# A minibinder against dynein light chain

The target was dynein light chain from Petrosaviidae.

Target sequence: MGTKGSQRLAVDGQRRRRSVSGTTIGAKQAAALLHVKVIAAEMAEFMQVHAFRSARRACAQQGDRFSTKQVASEIKKEFDKTYGPTWHCIVGTSFGSFVTHSRGCFLYFTMDNILIMLFMTRSHELLTS

Starting binder: MIKIKILGPSKYSVTISAEDENGNAVQVNVVPEGDKVKALVFVQFENDKVKKKELEYPSDKPLTSEDLLKIAIKVAEEELEKANQ

The two are predicted to dock like this:
């Protein structure tokens, strides 16, 4: 099964099953691709993947001076936009924390030697507006 | 075909995630509030779009964690089925 010839699958109707690649990537695969290490998660995998991508994008948008505050702001804004308020994001190289968060809405991970904590809180007035 | 995970068990609320074979996924958080049960739902479709839904169901009796879990699973299954339309 040298498969020395073309490794390309025969193009048939079934090859399209992988055309949605990326939309079904799991959190472990995304973390590996984006060089993320998850410290703690109470969050669906698709939301974790979204966070990893948002964090990578926010870091890539940094110019000459890297601002952890701006990275945190960008991630928070993206999550507020997609999932609704109110999200909070902490970015730093070393911090202690103790937070109360909505169920299924907590993620704590590292990327490029920075720590990122992302979580949601809800209140009646904030959630209903 | 539907893979379901419980995210952080609690006596007063239940959160699960579920995925199907077609690349759709959902997270459902179920919380009892007075005479109703509220569900917060995030649905990811295979095209990376995410939708948020807030659902309410009447309830005039105390619900156990098992009851909340059953509701969460039913909601997740219905939303995944809709996503496959």
């Amino acid at each position: 099964m040298g498969t020395k010839g073309s490794q390309r699958l025969a193009v048939d109707g079934q090859r399209r099953r992988r055309s949605v690649s990326g939309t079904t990537i799991g959190a472990k695969q995304a973390a590996a691709l984006l060089h993320v290490k998850v410290i703690a998660a109470e969050m669906a995998e698709f939301m974790q993947v979204h966070a990893f991508r948002s964090a990578r994008r926010a870091c890539a948008q940094q110019g000459d001076r890297f601002s952890t505050k701006q990275v945190a702001s960008e991630i928070k804004k993206e999550f507020d936009k997609t999932y609704g308020p109110t999200w909070h994001c902490i970015v730093g190289t070393s911090f202690g924390s103790f937070v109360t968060h909505s169920r299924g809405c907590f993620l704590y991970f590292t990327m490029d030697n920075i720590l990122i904590m992302l979580f949601m809180t809800r209140s009646h007035e904030l959630l209903t507006s | 075909m539907i893979k379901i995970k419980i995210l952080g068990p609690s006596k007063y609320s239940v959160t699960i995630s579920a995925e199907d074979e077609n690349g759709n996924a959902v997270q459902v958080n179920v919380v009892p509030e007075g005479d109703k049960v509220k569900a917060l739902v995030f649905v990811q479709f295979e095209n990376d779009k995410v939708k948020k839904k807030e659902l309410e169901y009447p309830s005039d009796k105390p619900l156990t964690s098992e009851d909340l879990l059953k509701i969460a699973i039913k909601v997740a299954e219905e939303e995944l089925e809709k996503a496959n339309q």

All structures, and all judgments of whether a mutation helped or hindered binding, were computed rather than measured.

## L7I and V50K

In the starting design, the first baseline, Leu7 rested against target Met43, and Val50 against target Phe46, Thr82 and Tyr83. With L7I and V50K together, predicted binding was greatly reduced, and no reliable complex emerged. A charged lysine may have suited the largely nonpolar patch poorly, but the two effects could not be separated.

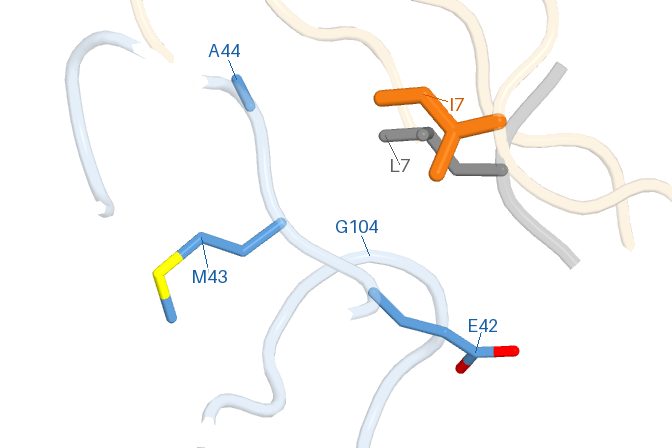
L7I near target Glu42, Met43 and Ala44, with the old side chain gray, the new one orange and target residues blue. In every panel, a dashed line is a polar contact in that particular model; the discussion ignores those that don't recur across predictions.

## L7H, S13A and E54L

Besides Leu7 at target Met43, this variant replaced Ser13, which grazed target Arg103, and Glu54, which had no stable contact. The predicted effect was negative, and the binder's placement became uncertain. Polar histidine was possibly a poor substitute for leucine, though any of the three could have contributed.

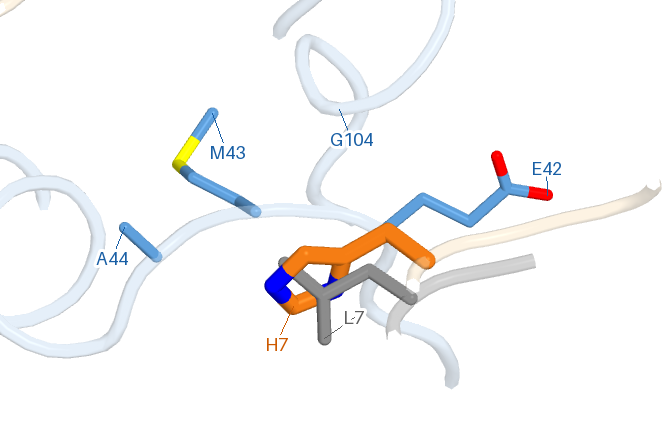
L7H beside target Glu42, Met43, Ala44 and Gly104.

## S17M and Q44L

Binder Ser17 lay against target Ala44, and binder Gln44 against target Phe46. Replacing both brought a large predicted loss, with no dependable binding geometry. Methionine may have been too long for the serine's space, or leucine unable to stand in for glutamine.

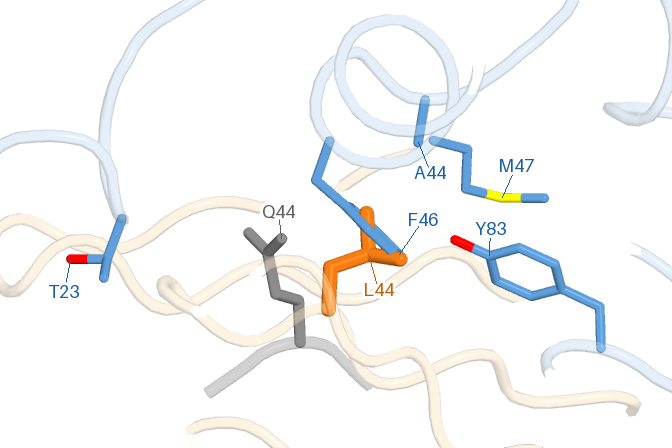
Q44L, overlaid on the earlier design's pose, near target Ala44, Phe46, Met47 and Tyr83.

## F42V

The binder's Phe42, on its fourth strand, nestled among target Phe46, Met47 and Tyr83. F42V alone was predicted to diminish binding sharply, and the complex could not be modelled with confidence. Valine kept the hydrophobic character but probably lacked the reach to fill this site.

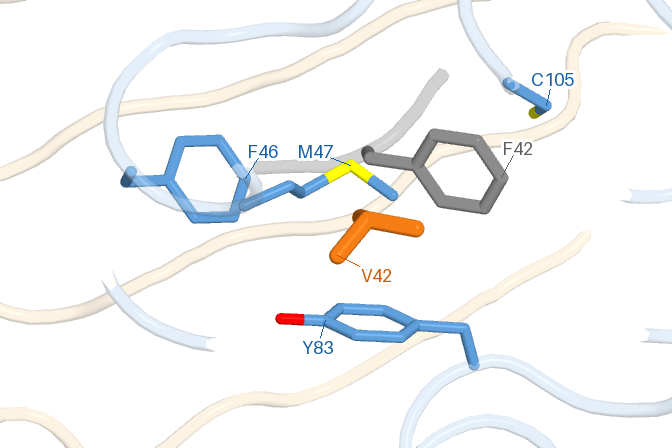
F42V among target Phe46, Met47, Tyr83 and Cys105.

## K5E

Lys5, on the binder's first strand, formed a salt bridge with target Glu45. Reversing its charge was predicted to be harmful and left the docking unresolved. The likely cause was that an attractive pair had become two repelling carboxylates.

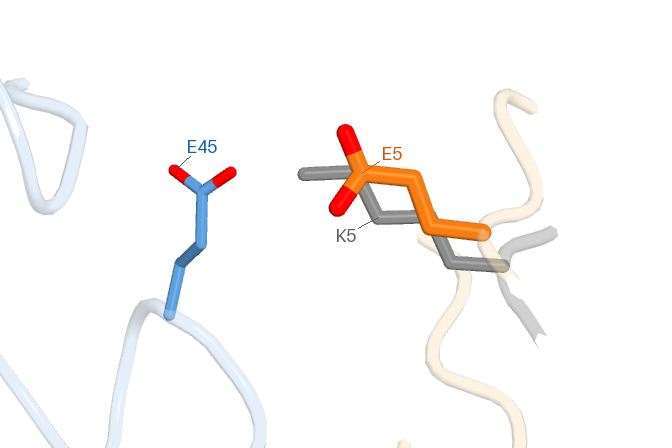
K5E opposite target Glu45.

## G8M, S13T and K52E

These binder residues made only glancing contacts: Gly8 with target Glu42, Ser13 with Arg103, and Lys52 with Tyr83 and Gly84. Predicted binding fell steeply when all three were mutated. No trustworthy arrangement was found, and such faint original contacts did not explain the loss.

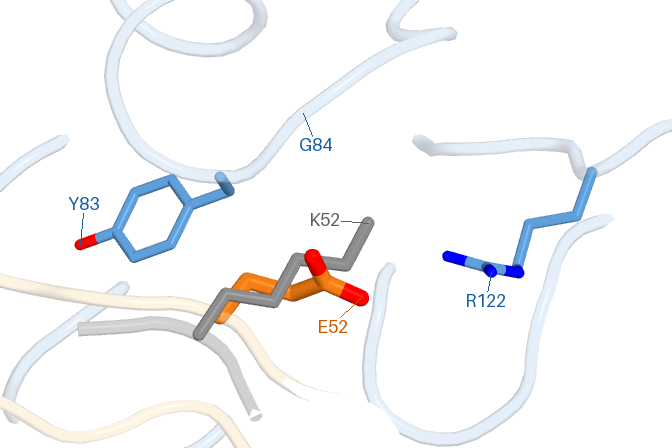
K52E near target Tyr83, Gly84 and Arg122.

## F42H

This mutation put a smaller, more polar ring in place of binder Phe42, which touched target Phe46, Met47 and Tyr83. The result was a large predicted loss, without a credible docked structure. Aromaticity alone was apparently insufficient, and the site seemed to need phenylalanine's size and hydrophobicity.

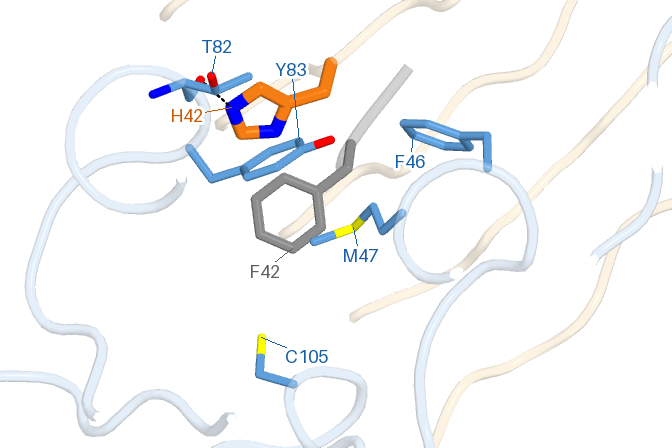
F42H surrounded by target Phe46, Met47, Thr82, Tyr83 and Cys105.

## L7G and E19M

Here the binder gave up the Leu7 side chain that met target Met43, while Glu19, which had no consistent partner, became methionine. The predicted effect was strongly negative, with no well-defined complex. Glycine could have removed packing and loosened the strand, although E19M may have played a part.

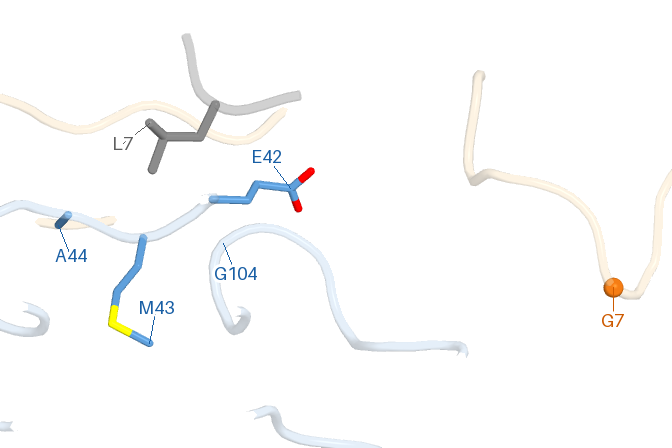
L7G, superimposed on the earlier design's pose, near target Glu42, Met43 and Ala44.

## L7V

L7V shortened the binder side chain lying against target Met43. Even this conservative mutation was predicted to be very harmful, and the binder found no convincing position. Valine was perhaps too short to maintain the packing. The starting design remained the baseline.

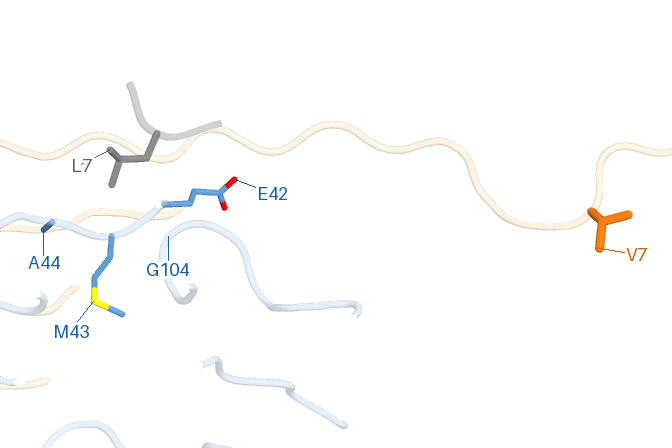
L7V, laid onto the earlier design's pose, beside target Glu42, Met43 and Ala44.

## T15V

Thr15, on the binder's second strand, leaned on target Arg103. Exchanging its hydroxyl for a methyl group improved predicted binding, and T15V entered the baseline.

Val15 kept the contact, probably offering a better match to the arginine's hydrocarbon stem. Elsewhere, binder Leu7 gained a backbone hydrogen bond to Arg103 and binder Glu54 a salt bridge with target Arg122, while binder Val50 left target Phe46.

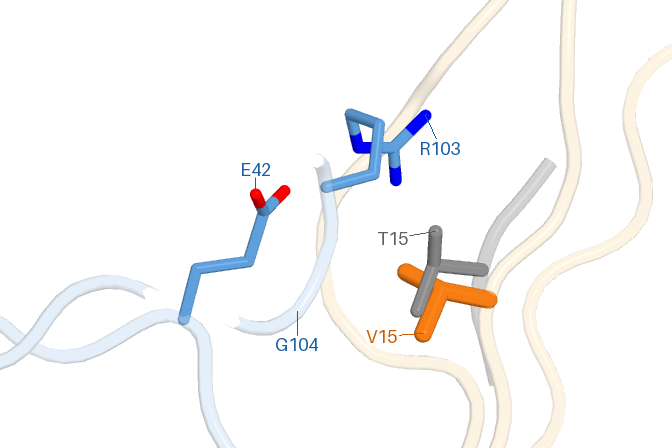
T15V next to target Glu42, Arg103 and Gly104.

## Q27Y

Gln27, on the binder's third strand, hydrogen-bonded to the backbone of target Ala44 and Gly104 and packed against both, as well as Met47. Tyrosine here greatly reduced predicted binding and gave no reliable model of the complex. Its rigid ring presumably could not reproduce the amide's hydrogen bonds.

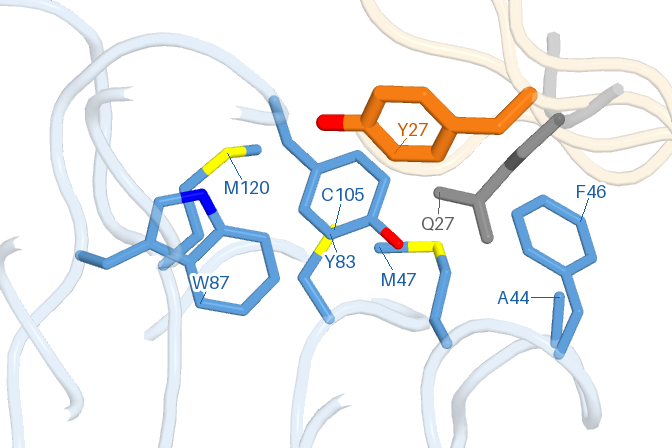
Q27Y among target Ala44, Phe46, Met47, Tyr83 and Cys105.

## L40R, V50L and E54S

In the baseline, Leu40 brushed target Met120, Val50 sat on target Thr82 and Tyr83, and Glu54 paired with target Arg122. Mutating all three was predicted to diminish binding severely, leaving the binder's orientation in doubt. Trading an acid for an added positive charge could have been unfavorable near Arg122, and the longer leucine may also have fitted poorly.

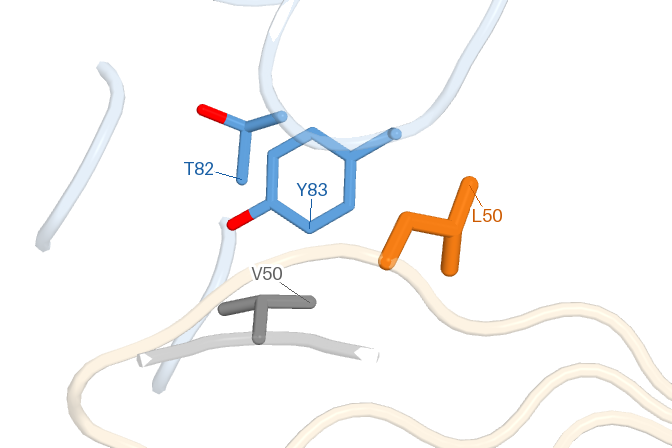
V50L, overlaid on the earlier design's pose, beside target Thr82 and Tyr83.

## Q27V

This variant replaced binder Gln27, the hydrogen-bonding partner of target Ala44 and Gly104, with a small hydrophobic residue. A large predicted loss followed, again without a settled complex. Since neither tyrosine nor valine had served, the position seemed to depend on glutamine's combination of reach and polar tip.

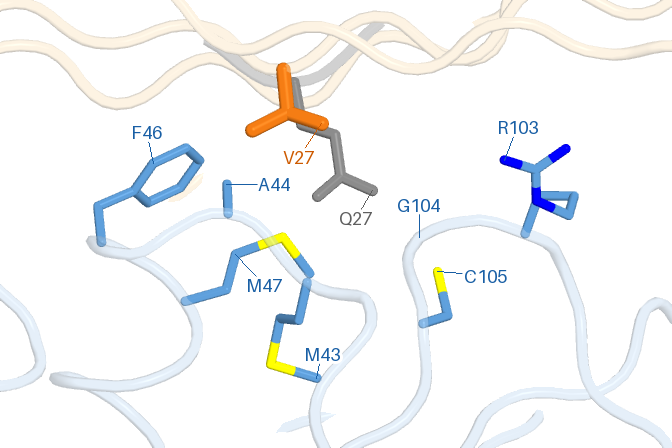
Q27V, superimposed on the earlier design's pose, near target Ala44, Met47 and Gly104.

## L40V and V50H

The binder's Leu40 had marginal contact with target Met120, and its Val50 packed against target Thr82 and Tyr83. Together, the mutations were predicted to be very harmful.

The binder shifted, leaving Val40 without a stable partner, while its new histidine touched target Phe46, Thr82 and Tyr83. Binder Glu33 replaced Glu54 in the salt bridge to target Arg122, and binder Phe42 reached target Cys105. These contacts did not explain the loss, although every variant that replaced Val50 had fared badly.

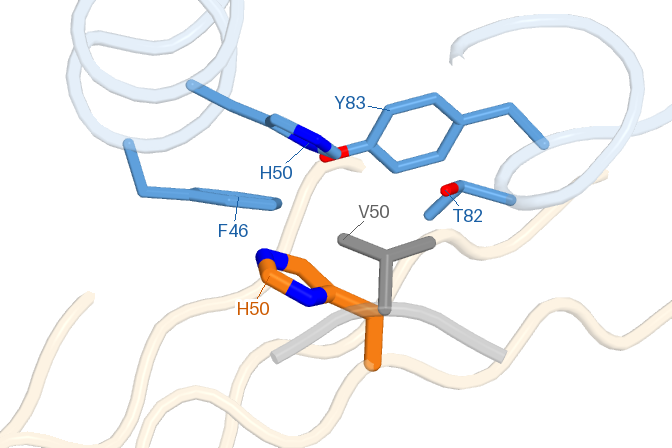
V50H in the binder, beside the target's Phe46, His50, Thr82 and Tyr83.

## G8N and K52F

Binder Gly8 lay just within reach of target Glu42 and Arg103, and binder Lys52 skimmed target Tyr83, Gly84 and Pro85. Predicted binding was reduced in the double mutant.

Asn8 hydrogen-bonded to Glu42 and Phe52 settled against Tyr83 and Gly84, but the binder moved. Its Leu7 lost the backbone hydrogen bond to Arg103, and its Lys38 approached the like charge of target Arg122. These costs may have outweighed the new contacts, so the T15V design stayed as the baseline.

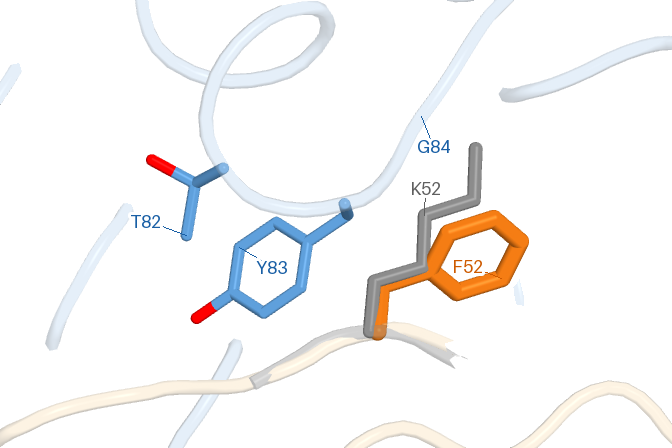
K52F near target Thr82, Tyr83 and Gly84, with the old binder laid onto the new pose.

## L7I and G8S

Binder Leu7 touched target Met43 and made a backbone hydrogen bond to target Arg103, while neighboring Gly8 only grazed Glu42 and Arg103. The pair was predicted to boost binding, and both mutations joined the baseline.

Ile7 lacked that hydrogen bond but spread across target Glu42, Met43 and Ala44. Ser8 packed against Glu42 and hydrogen-bonded to it, as suits a hydroxyl beside an acidic residue. Neither mutation was isolated. The earlier loss with L7I may therefore have reflected V50K, or the absence of Ser8 and Val15.

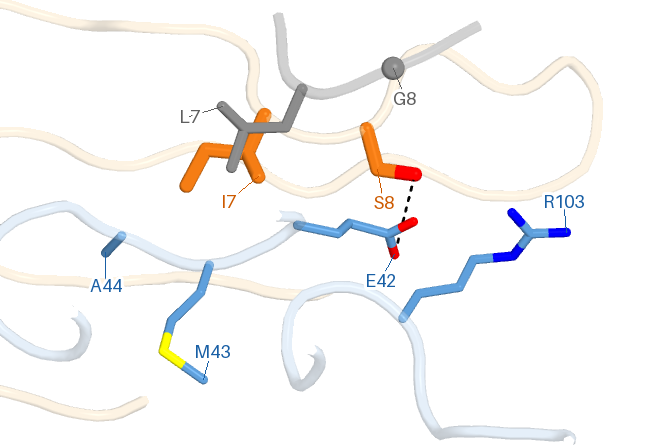
L7I and G8S alongside target Glu42, Met43, Ala44 and Arg103.

## L40Q and Y57F

Binder Leu40 made slight contact with target Met120 and Arg122, whereas Tyr57 had no regular partner. The two mutations gave a predicted gain and were carried forward.

Gln40 still only brushed Met120, and Phe57 stayed clear of the interface. As the binder repositioned, its Asn29 lost a hydrogen bond to the backbone of target Arg103, but its Lys52 was no longer close to Arg122. Relief of that repulsion may have helped, though the contacts offered no clear explanation.

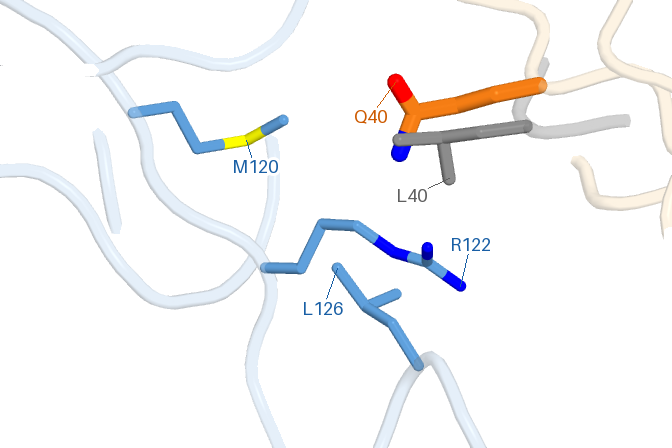
L40Q near target Met120, Arg122 and Leu126.

## D20F, N29A and P32K

Of these binder residues, only Asn29 had a contact, a faint one with target Arg103. The predicted effect of the three mutations was positive, and the variant became the baseline.

Phe20 and Lys32 made no lasting contact, but Ala29 packed against Arg103 in a shifted complex, as did binder Ser13. Binder Ile7 favored target Ala44 over Met43, and binder Lys38 came near target Arg122. The small alanine may have allowed a closer fit to Arg103, although it was never tried alone.

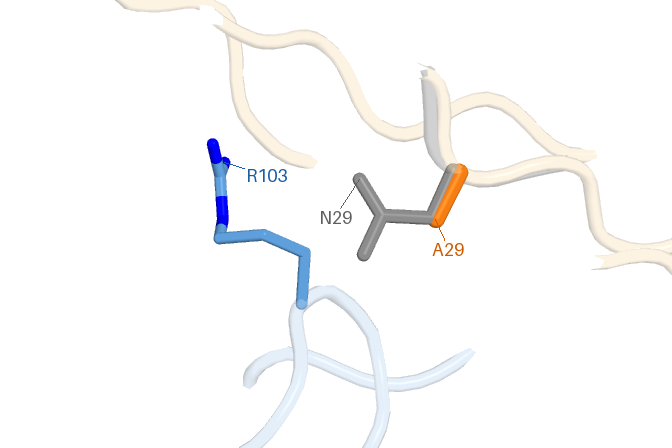
N29A beside target Arg103, with the old binder superimposed on the new pose.

## K5M and F42W

Binder Lys5 still paired with target Glu45, and binder Phe42 now lay among target Met47, Tyr83, Cys105 and Met120. The combination was predicted to diminish binding, so the baseline stood.

Met5 touched Glu45 but could not form a salt bridge. Trp42 kept its predecessor's partners and hydrogen-bonded to the Tyr83 backbone. The binder shifted, gaining a hydrogen bond from its Gln40 to target Arg122 but losing the packing of its Ala29 on target Arg103. Either the missing charge or the larger ring could have been responsible.

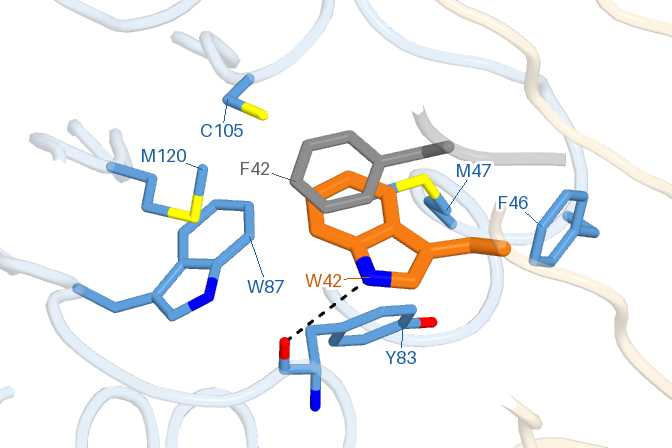
F42W among target Phe46, Met47, Tyr83, Cys105 and Met120.

## The resulting design

The best design carried L7I, G8S, T15V, D20F, N29A, P32K, L40Q and Y57F. Its predicted binding was far better than that of the start, and its interface was modelled with confidence.

Final binder: MIKIKIISPSKYSVVISAEFENGNAVQVAVVKEGDKVKAQVFVQFENDKVKKKELEFPSDKPLTSEDLLKIAIKVAEEELEKANQ

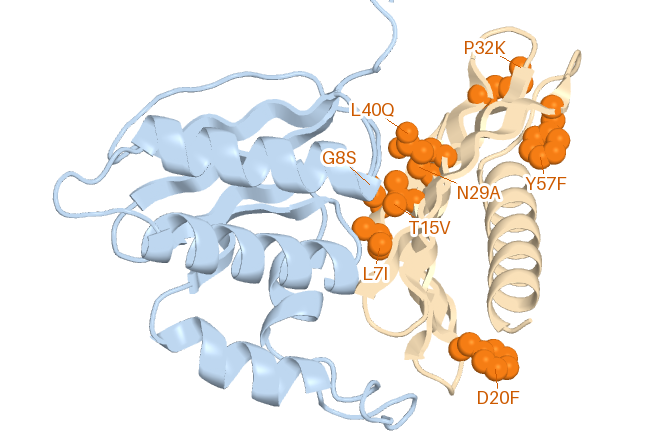
The final complex, with the target pale blue, the binder pale orange and side chains that differ from the start as orange spheres.

## What the target wants

The predictions favored three binder anchors: phenylalanine at 42 among target Met47, Tyr83, Cys105 and Met120; glutamine at 27 bonding to the backbone of target Ala44 and Gly104; and lysine at 5 opposite target Glu45. They argued against a small or polar residue at 42, loss of the amide at 27, and an acid at 5.

Around target Arg103, they favored small nonpolar side chains: valine at binder position 15 and, less certainly, alanine at 29. Target Glu42 and Ala44 were well served by isoleucine at 7 with serine at 8, whereas shortening residue 7 was disfavored. Valine at 50, against target Thr82 and Tyr83, seemed best retained, as did Ser17 on target Ala44 and Gln44 on target Phe46, though these were only mutated in combinations.

Target Arg122 accepted an acidic partner, finally binder Glu33, but a nearby lysine was tolerated. Added contacts did not by themselves improve predicted binding, especially where the binder shifted and gave up existing ones.